The target is ribosome maturation factor RimM from Ligilactobacillus salivarius.

Target sequence: MNYYEVGKIVNTHGIKGELKIISKTDFPEDRFKPGNILYIRDNGKINSYEIKSHRTHKQFEMITFKGLENINLVENLKGKILEISEEQQENLSDGNYYHHQIIGLDVFSEDNNYIGVIKEIMSPGANDVWVVKRKGSSDLLLPAIKDVIKKIDLEQNKVIIELLDGLD

Starting nanobody, numbered sequentially along the chain: QVQLVESGGGLVQAGGSLRLSCAASGFISNIFYTGWYRQAPGKQRELVAAIFDDGLTYYADFVEGRFTISRGNAKNTVYLQMNSLSVEDTAVYYCATIRISSSRRAPLYWGQGTQVTVSS

Predicted starting complex, target first:
């Protein structure tokens, strides 16, 4: 079974087992979602861990693992690589999220100006296209790439984008 | 850089048809989609239809089955077949492409436009 890197644990945070992660995945909200399984390789052995909580802080993803909510239980994980299985990657290969998680999100610019709502996802090849319905304007077709899709916040039902010149 | 040239516009009676062409040249690798947009005087530019590299198509609701976007055999030309035209279709029609480059930018390129005028 193949495994794929999705992040690196760079430090611990506090005493309750929170880990500071530099993400190596395009859409960390999906990969680090509570309930998901991550794998850590140690001396050729691979161990699985279930995510209990996740939050974003600046450039870091902050996670805890179920049953490891104490610094003494996670201190040895500092410097380790976080991986996902091949099966997990295939289940999310059409994008960083399931389509039902993305359809219906409110779309905002980085300046927090409302743009519209995602009504449809098209999958015409290597990159998905998010179709944004706008009031008073034509639909906007967004390539689902990091240069365009800046942040997804499922809790607030919104996505932040960088609007390219001319896309209006 | 991508250069886009539209052609096929003109004057047509209501109920008639026109076929627009968009010829692409220059750096045409990694084109993600090609779309037709239109702009009537005093209005915002609006998406009409788009075609992706794999042949999937998108149509705005106002098209109502009257227009068909297609790609030529050489794949450097995109057509918009417009049927059952009405006065509301009068606009300048623009061809546009989005490329995905190695820098992960998705630059949008525009043609100069071709006028479509529908008389009653």

The structures and binding effects described here may be plausible, but all are computed rather than measured.

## Variant 1: positions 33 and 106

The nanobody receives Y to R at position 33 in CDR1 and A to E at position 106 in CDR3. Predicted affinity falls sharply, and the starting design is kept.

Binder Y33 rests against target L141, while A106 only grazes target I145, D147 and L164. The variant cannot be placed reliably, so there are no new contacts to inspect. A charge beside a leucine, or a glutamate near an aspartate, could each be costly.

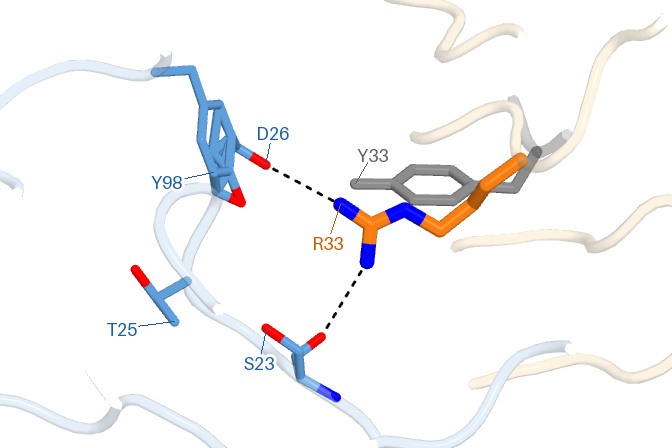
Y to R at position 33, with the old binder overlaid on the new pose: old side chain gray, new one orange, and target S23, T25, D26 and Y98 blue. In every panel, a dashed line is a polar contact in that particular model; the description keeps to bonds found in a majority of the models.

## Variant 2: positions 58 and 104

With Y to I at position 58 in CDR2 and R to H at position 104 in CDR3, the modelled interaction gets much weaker, and both are discarded.

Again no dependable pose emerges. Binder R104 hardly reaches target D147, whereas Y58 lies against target M122, D139 and L141 and hydrogen-bonds to D139. Isoleucine has neither the ring nor the hydroxyl, making it the likelier cause.

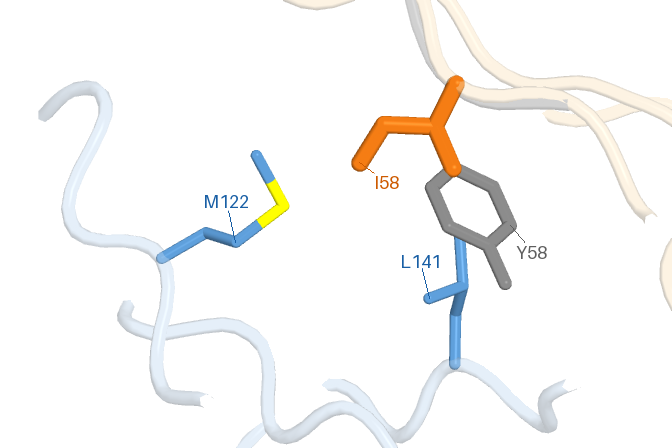
Y to I at position 58, with target M122 and L141.

## Variant 3: positions 106 and 108

CDR3 takes A to M at position 106 and L to P at position 108. Predicted affinity rises, making this the best design so far.

Local contacts do not explain the gain: M106 has no steady partner, and P108 gives up the leucine's contacts with target G166 and L167, only brushing D165. The binder shifts, however, so that its D61 forms a salt bridge with target K119 and its R105 meets target L164. The benefit may come from this repositioning.

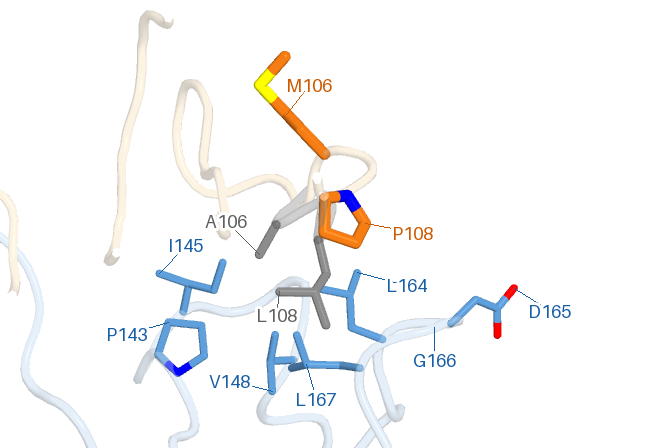
A to M at position 106 and L to P at position 108, with target I145 and L164 through L167.

## Variant 4: positions 98 and 100

I to R at position 98 and I to L at position 100, both in CDR3, leave predicted affinity about level. Neither is kept.

Binder R98 trades a hydrophobic contact with target L167 for hydrogen bonds to the backbone of G166 and D168. L100 touches target P143 and I145, as isoleucine does. The pose shifts and binder R105 loses its backbone hydrogen bond to target D147, so gains and losses may cancel.

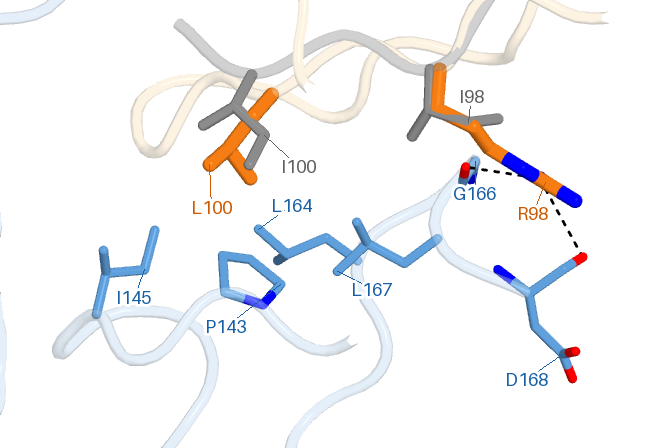
I to R at position 98 and I to L at position 100, with target P143, I145, G166 and D168.

## Variant 5: positions 33 and 104

After Y to W at position 33 and R to Y at position 104, the modelled interaction gets stronger. This becomes the best design so far.

Where Y33 reaches only target L141, the larger W33 spans L141, P143 and L167, a nonpolar patch suited to a broad ring. Binder Y104 also sits closer against target D147 than arginine does. Either mutation could be responsible.

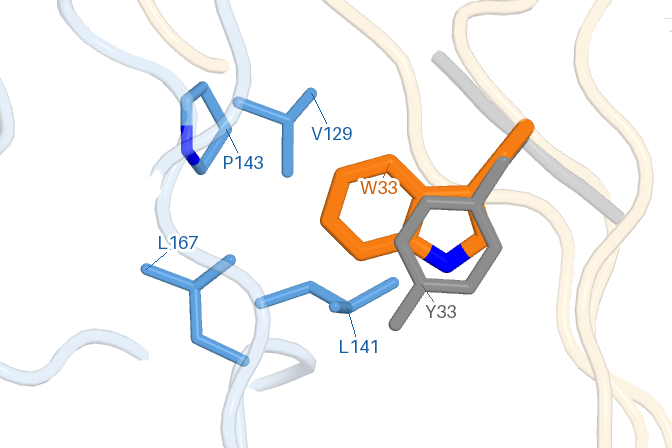
Y to W at position 33, with target V129, L141, P143 and L167.

## Variant 6: positions 54 and 104

This variant pairs D to N at position 54 in CDR2 with Y to E at position 104. Predicted affinity holds steady, and the pair is set aside.

Binder N54 stays against target P124 and adds a hydrogen bond to its backbone, while E104 largely withdraws from target D147. An added hydrogen bond need not pay, since its partners must first give up bonds to water.

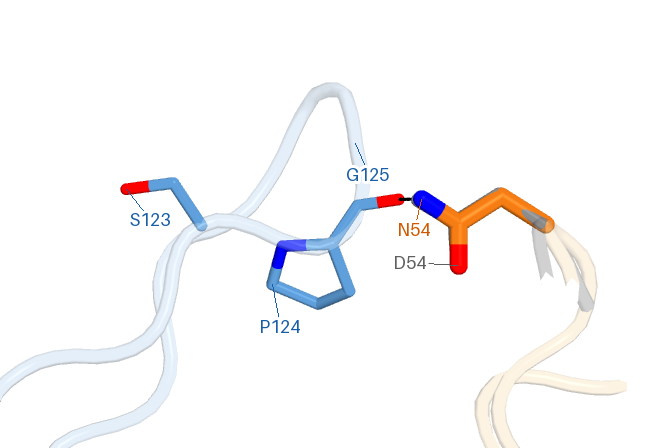
D to N at position 54, with target S123, P124 and G125.

## Variant 7: positions 33 and 108

W to Y at position 33 and P to V at position 108 leave the modelled interaction essentially unchanged, so the best design so far stays.

In a shifted pose, binder Y33 keeps target L141 and L167 but loses P143, while V108 makes firmer contact with target G166. The valine may offset the smaller ring, or both effects may be minor.

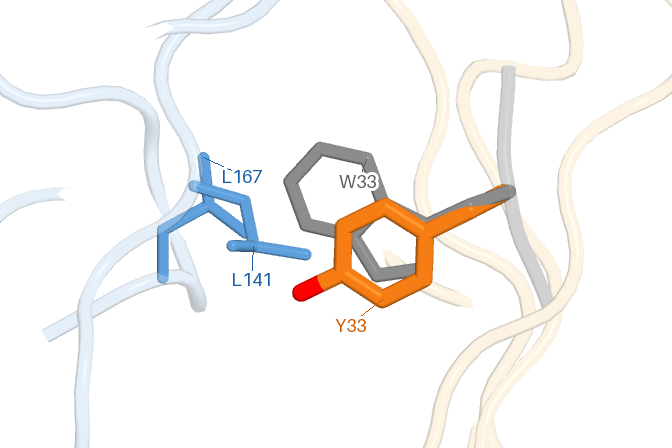
W to Y at position 33, with target L141 and L167.

## Variant 8: positions 54 and 100

The mutations are D to F at position 54 and I to K at position 100. Predicted affinity falls, and both are dropped.

Despite its size, binder F54 makes less contact with target P124 than aspartate does. K100 finds no steady partner, abandoning target P143 and I145. That nonpolar pair probably offers little to a charged side chain.

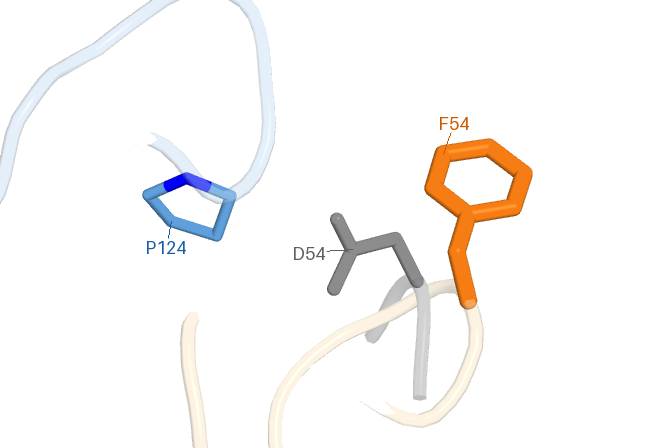
D to F at position 54, with target P124.

## Variant 9: positions 33 and 52

Combining W to M at position 33 with F to W at position 52 in CDR2 makes the modelled interaction weaker. Neither goes forward.

Binder W52 adds target L141 to the phenylalanine's partners, M122, P124 and V129. M33, however, loses target P143 and L167, and the salt bridge from binder D61 to target K119 disappears. Extra coverage at one position apparently does not repay these losses.

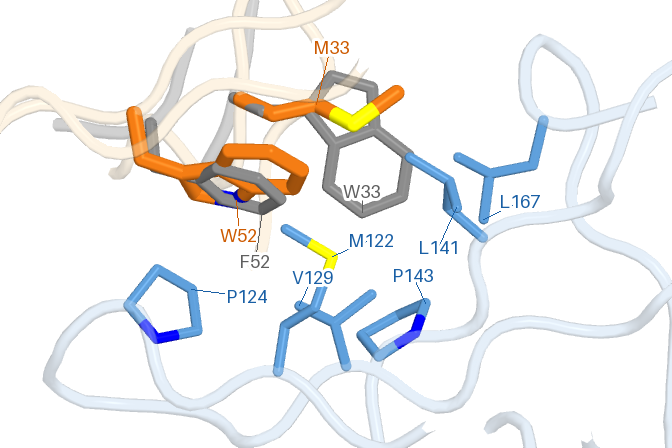
W to M at position 33 and F to W at position 52, with target M122, P124, L141 and P143.

## Variant 10: positions 32, 104 and 105

F to L at position 32 in CDR1 comes with Y to E at position 104 and R to K at position 105 in CDR3. Predicted affinity falls, and the variant is discarded.

Binder L32 retains target V129 and P143 but no longer reaches P124 or N127. E104 still touches target D147, and K105 preserves the backbone hydrogen bond to that residue while forming a salt bridge with target E162. With CDR3 still engaged, the missing ring at 32 is a reasonable suspect.

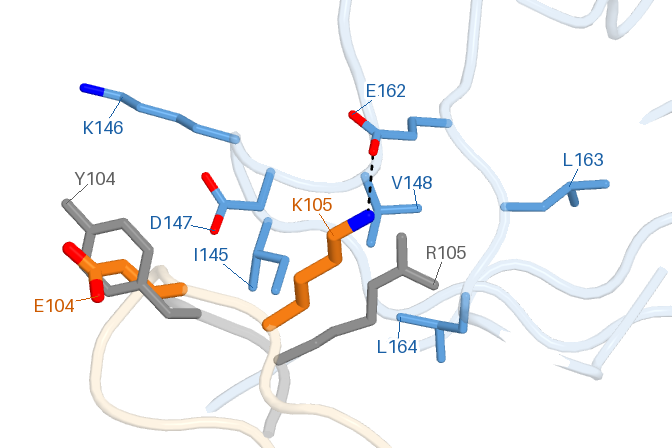
Y to E at position 104 and R to K at position 105, with target D147, E162 and L164.

## Variant 11: positions 98 and 100

With I to H at position 98 and I to Y at position 100, the modelled interaction gets weaker, so both isoleucines stay.

Binder position 98 moves from target G166 to L167, and Y100 leaves target P143 and I145 for N127. Binder R105 also loses its backbone bond to target D147. The rings may be too bulky for this loop's seating.

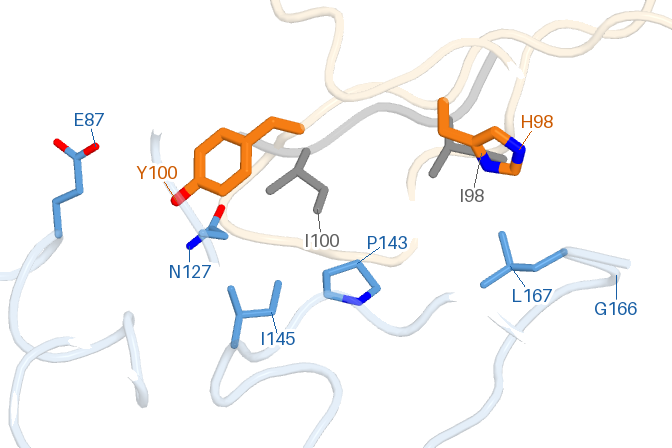
I to H at position 98 and I to Y at position 100, with target N127, P143, I145 and L167.

## Variant 12: positions 100 and 103

CDR3 takes I to V at position 100 and S to A at position 103. Predicted affinity hardly moves, and neither is adopted.

Binder V100 maintains contact with target P143 and I145, and A103, like serine, only skims the target. Together with variant 4, this suggests that position 100 accepts several branched aliphatic side chains.

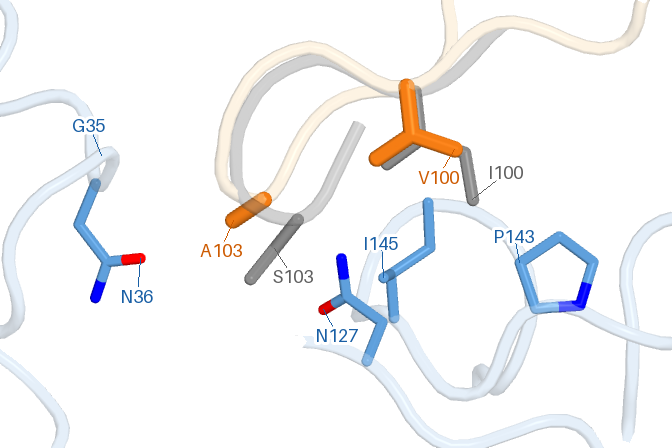
I to V at position 100 and S to A at position 103, with target G35, N36, P143 and I145.

## Variant 13: positions 100, 104 and 106

I to V at position 100, Y to E at position 104 and M to A at position 106 together weaken the modelled interaction. The best design so far is unchanged.

Binder V100 keeps its partners, E104 loosens from target D147, and neither residue at 106 has a steady contact. The first two mutations each appear in a neutral variant, which hints at an indirect role for M106, but the contacts give no clear explanation.

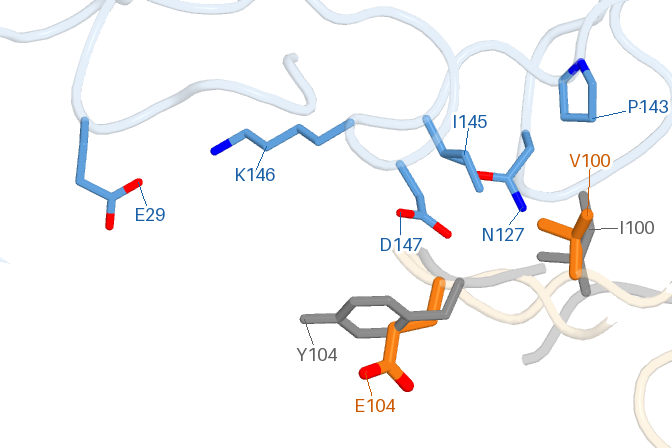
I to V at position 100 and Y to E at position 104, with target P143, I145 and D147.

## Variant 14: positions 52 and 98

After F to I at position 52 and I to L at position 98, predicted affinity falls. Both are rejected.

Binder I52 reaches only target P124, losing M122 and V129, while L98 exchanges target G166 for P143 and L167. Since position 98 gains nonpolar partners, the likelier cost is the loss of the aromatic face at 52.

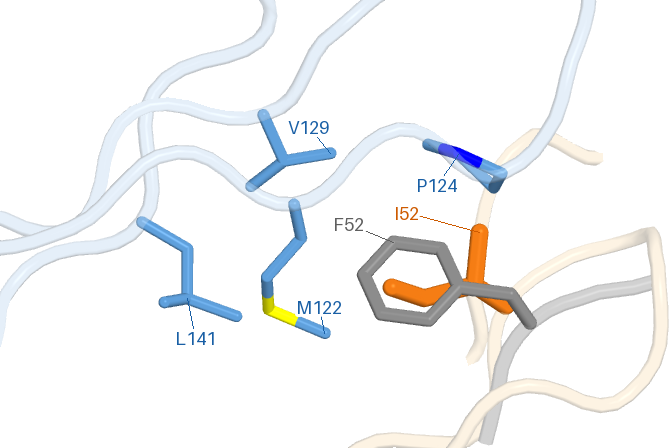
F to I at position 52, with target M122, P124, V129 and L141.

## Variant 15: positions 32 and 102

Here F to L at position 32 accompanies S to P at position 102 in CDR3. The modelled interaction gets weaker, and the pair is dropped.

Binder L32 again loses target P124 and N127, while P102 brushes target N127 and I145 just as serine does. This strengthens the case for phenylalanine at 32, although proline could also distort CDR3.

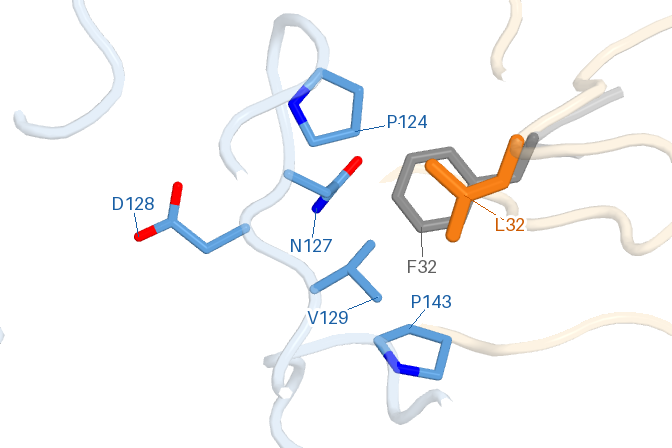
F to L at position 32, with target P124, N127, V129 and P143.

## Variant 16: positions 32, 56 and 102

F to L at position 32 and S to P at position 102 return, joined by L to S at position 56 in CDR2. Predicted affinity falls relative to the best design so far, and none is kept.

Binder L32 shows the same shortened reach, and S56 gives up target M122 and most of its contact with P124. The pose shifts, bringing binder P102 against target R31 and Q89. All three variants carrying L32 fare worse, though none tests it alone.

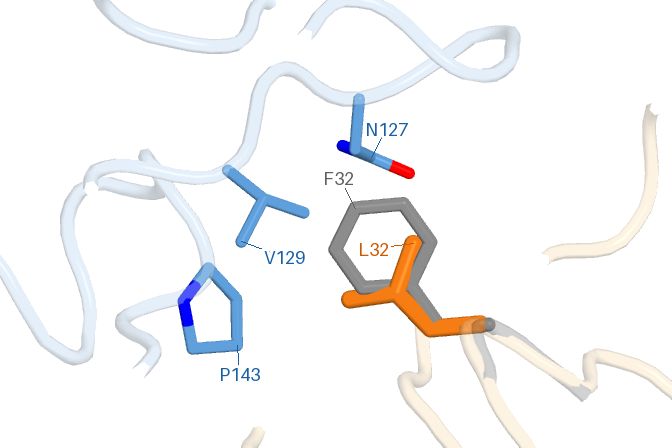
F to L at position 32, with target N127, V129 and P143.

## Variant 17: positions 56, 104 and 108

L to S at position 56 comes with Y to E at position 104 and P to V at position 108. Predicted affinity rises, and all three enter the best design so far.

Binder S56 and E104 both make less contact than their predecessors, while V108 settles against target D165. Elsewhere, binder Y37 gains target L167, Y58 gains target V131, and E46 hydrogen-bonds to the backbone of target S138. The benefit may lie in these scattered adjustments. Each mutation also occurs in a neutral or weaker variant, so the credit belongs to the combination.

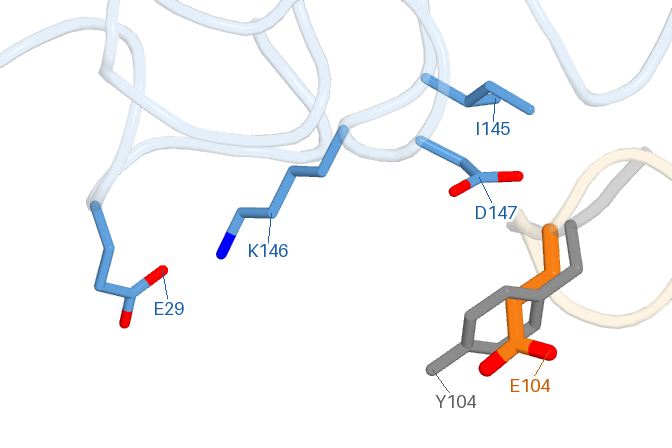
Y to E at position 104, with target E29, I145, K146 and D147.

## Variant 18: positions 53 and 103

With D to P at position 53 in CDR2 and S to A at position 103, the modelled interaction gets far weaker. Both are discarded.

Binder position 53 has no steady target contact before or after, yet the pose shifts. Position 103 moves from target I145 to R31, and the recent gains at binder Y37 and E46 vanish. Because A103 is tolerated in variant 12, a plausible cause is that proline reshapes the backbone beside binder F52.

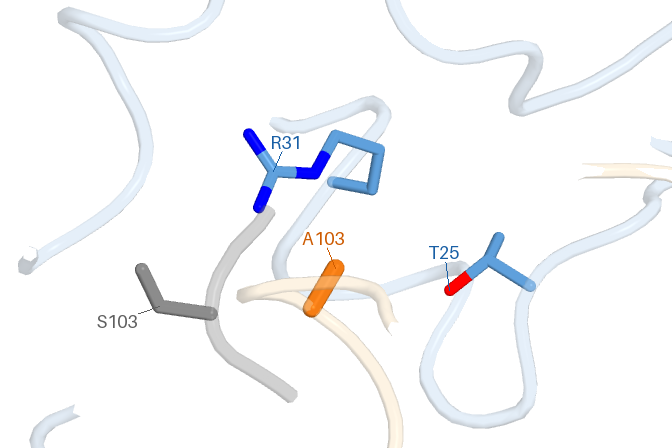
S to A at position 103, with target T25 and R31.

## Variant 19: positions 33 and 56

W to Y at position 33 and S to L at position 56 restore two starting residues. Predicted affinity falls, so W33 and S56 remain.

Binder L56 regains target M122 and P124, but Y33 loses target P143. As the pose shifts, binder F32 also parts from target P124 and N127, as it does in variant 7. Tryptophan may help seat its neighbour, though that earlier neutral result suggests its value depends on context.

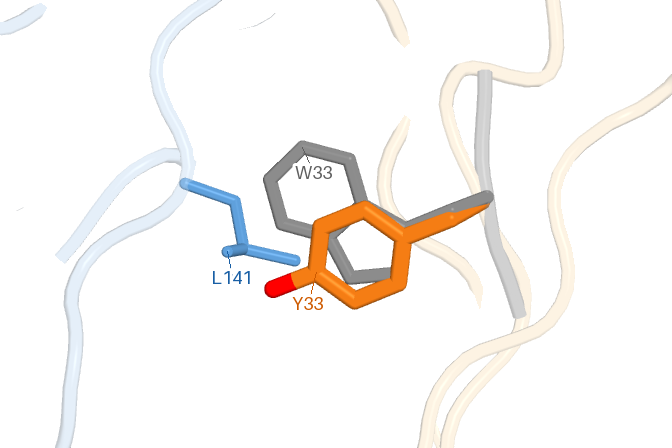
W to Y at position 33, with target L141.

## The resulting design

Variant 17 is the best overall, with predicted affinity far above the start and an interface modelled with moderate confidence. Its net mutations are Y to W at position 33, L to S at position 56, R to E at position 104, A to M at position 106 and L to V at position 108.

Final sequence: QVQLVESGGGLVQAGGSLRLSCAASGFISNIFWTGWYRQAPGKQRELVAAIFDDGSTYYADFVEGRFTISRGNAKNTVYLQMNSLSVEDTAVYYCATIRISSSERMPVYWGQGTQVTVSS

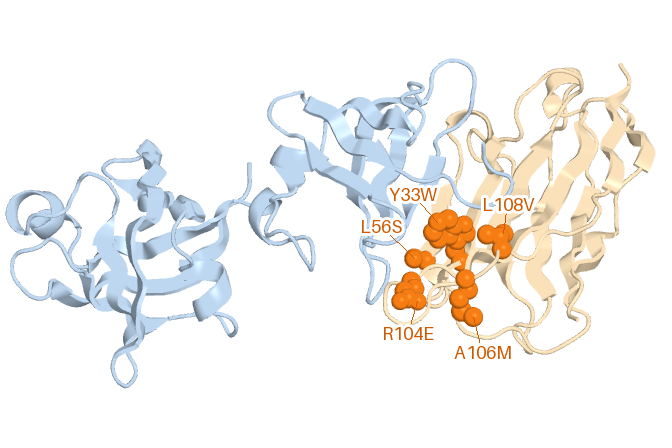
The final complex, with the target pale blue, the binder pale orange and side chains that differ from the start as orange spheres.

## What the predictions favor against RimM

The predictions favor aromatic side chains over the target's nonpolar surface at M122, P124, V129, L141 and P143. Binder F32, W33, F52 and Y58 supply them, with Y58 also hydrogen-bonding to target D139. Binder position 100 suits a branched aliphatic residue against target P143 and I145.

Polar contacts surround this core. Binder R105 pairs with target D147 and E162, binder D61 pairs with target K119, and framework residues E46 and L47 hydrogen-bond to target S138. Binder Y37, I98, V108 and W110 meet the target's tail from L164 to L167. The binder's S56, E104 and M106 make little direct contact and are supported only as parts of combinations.

The models argue against replacing the core rings with nonaromatic residues, placing lysine or tyrosine at binder position 100, and introducing proline at 53. Since every variant carries several mutations, these preferences remain inferences.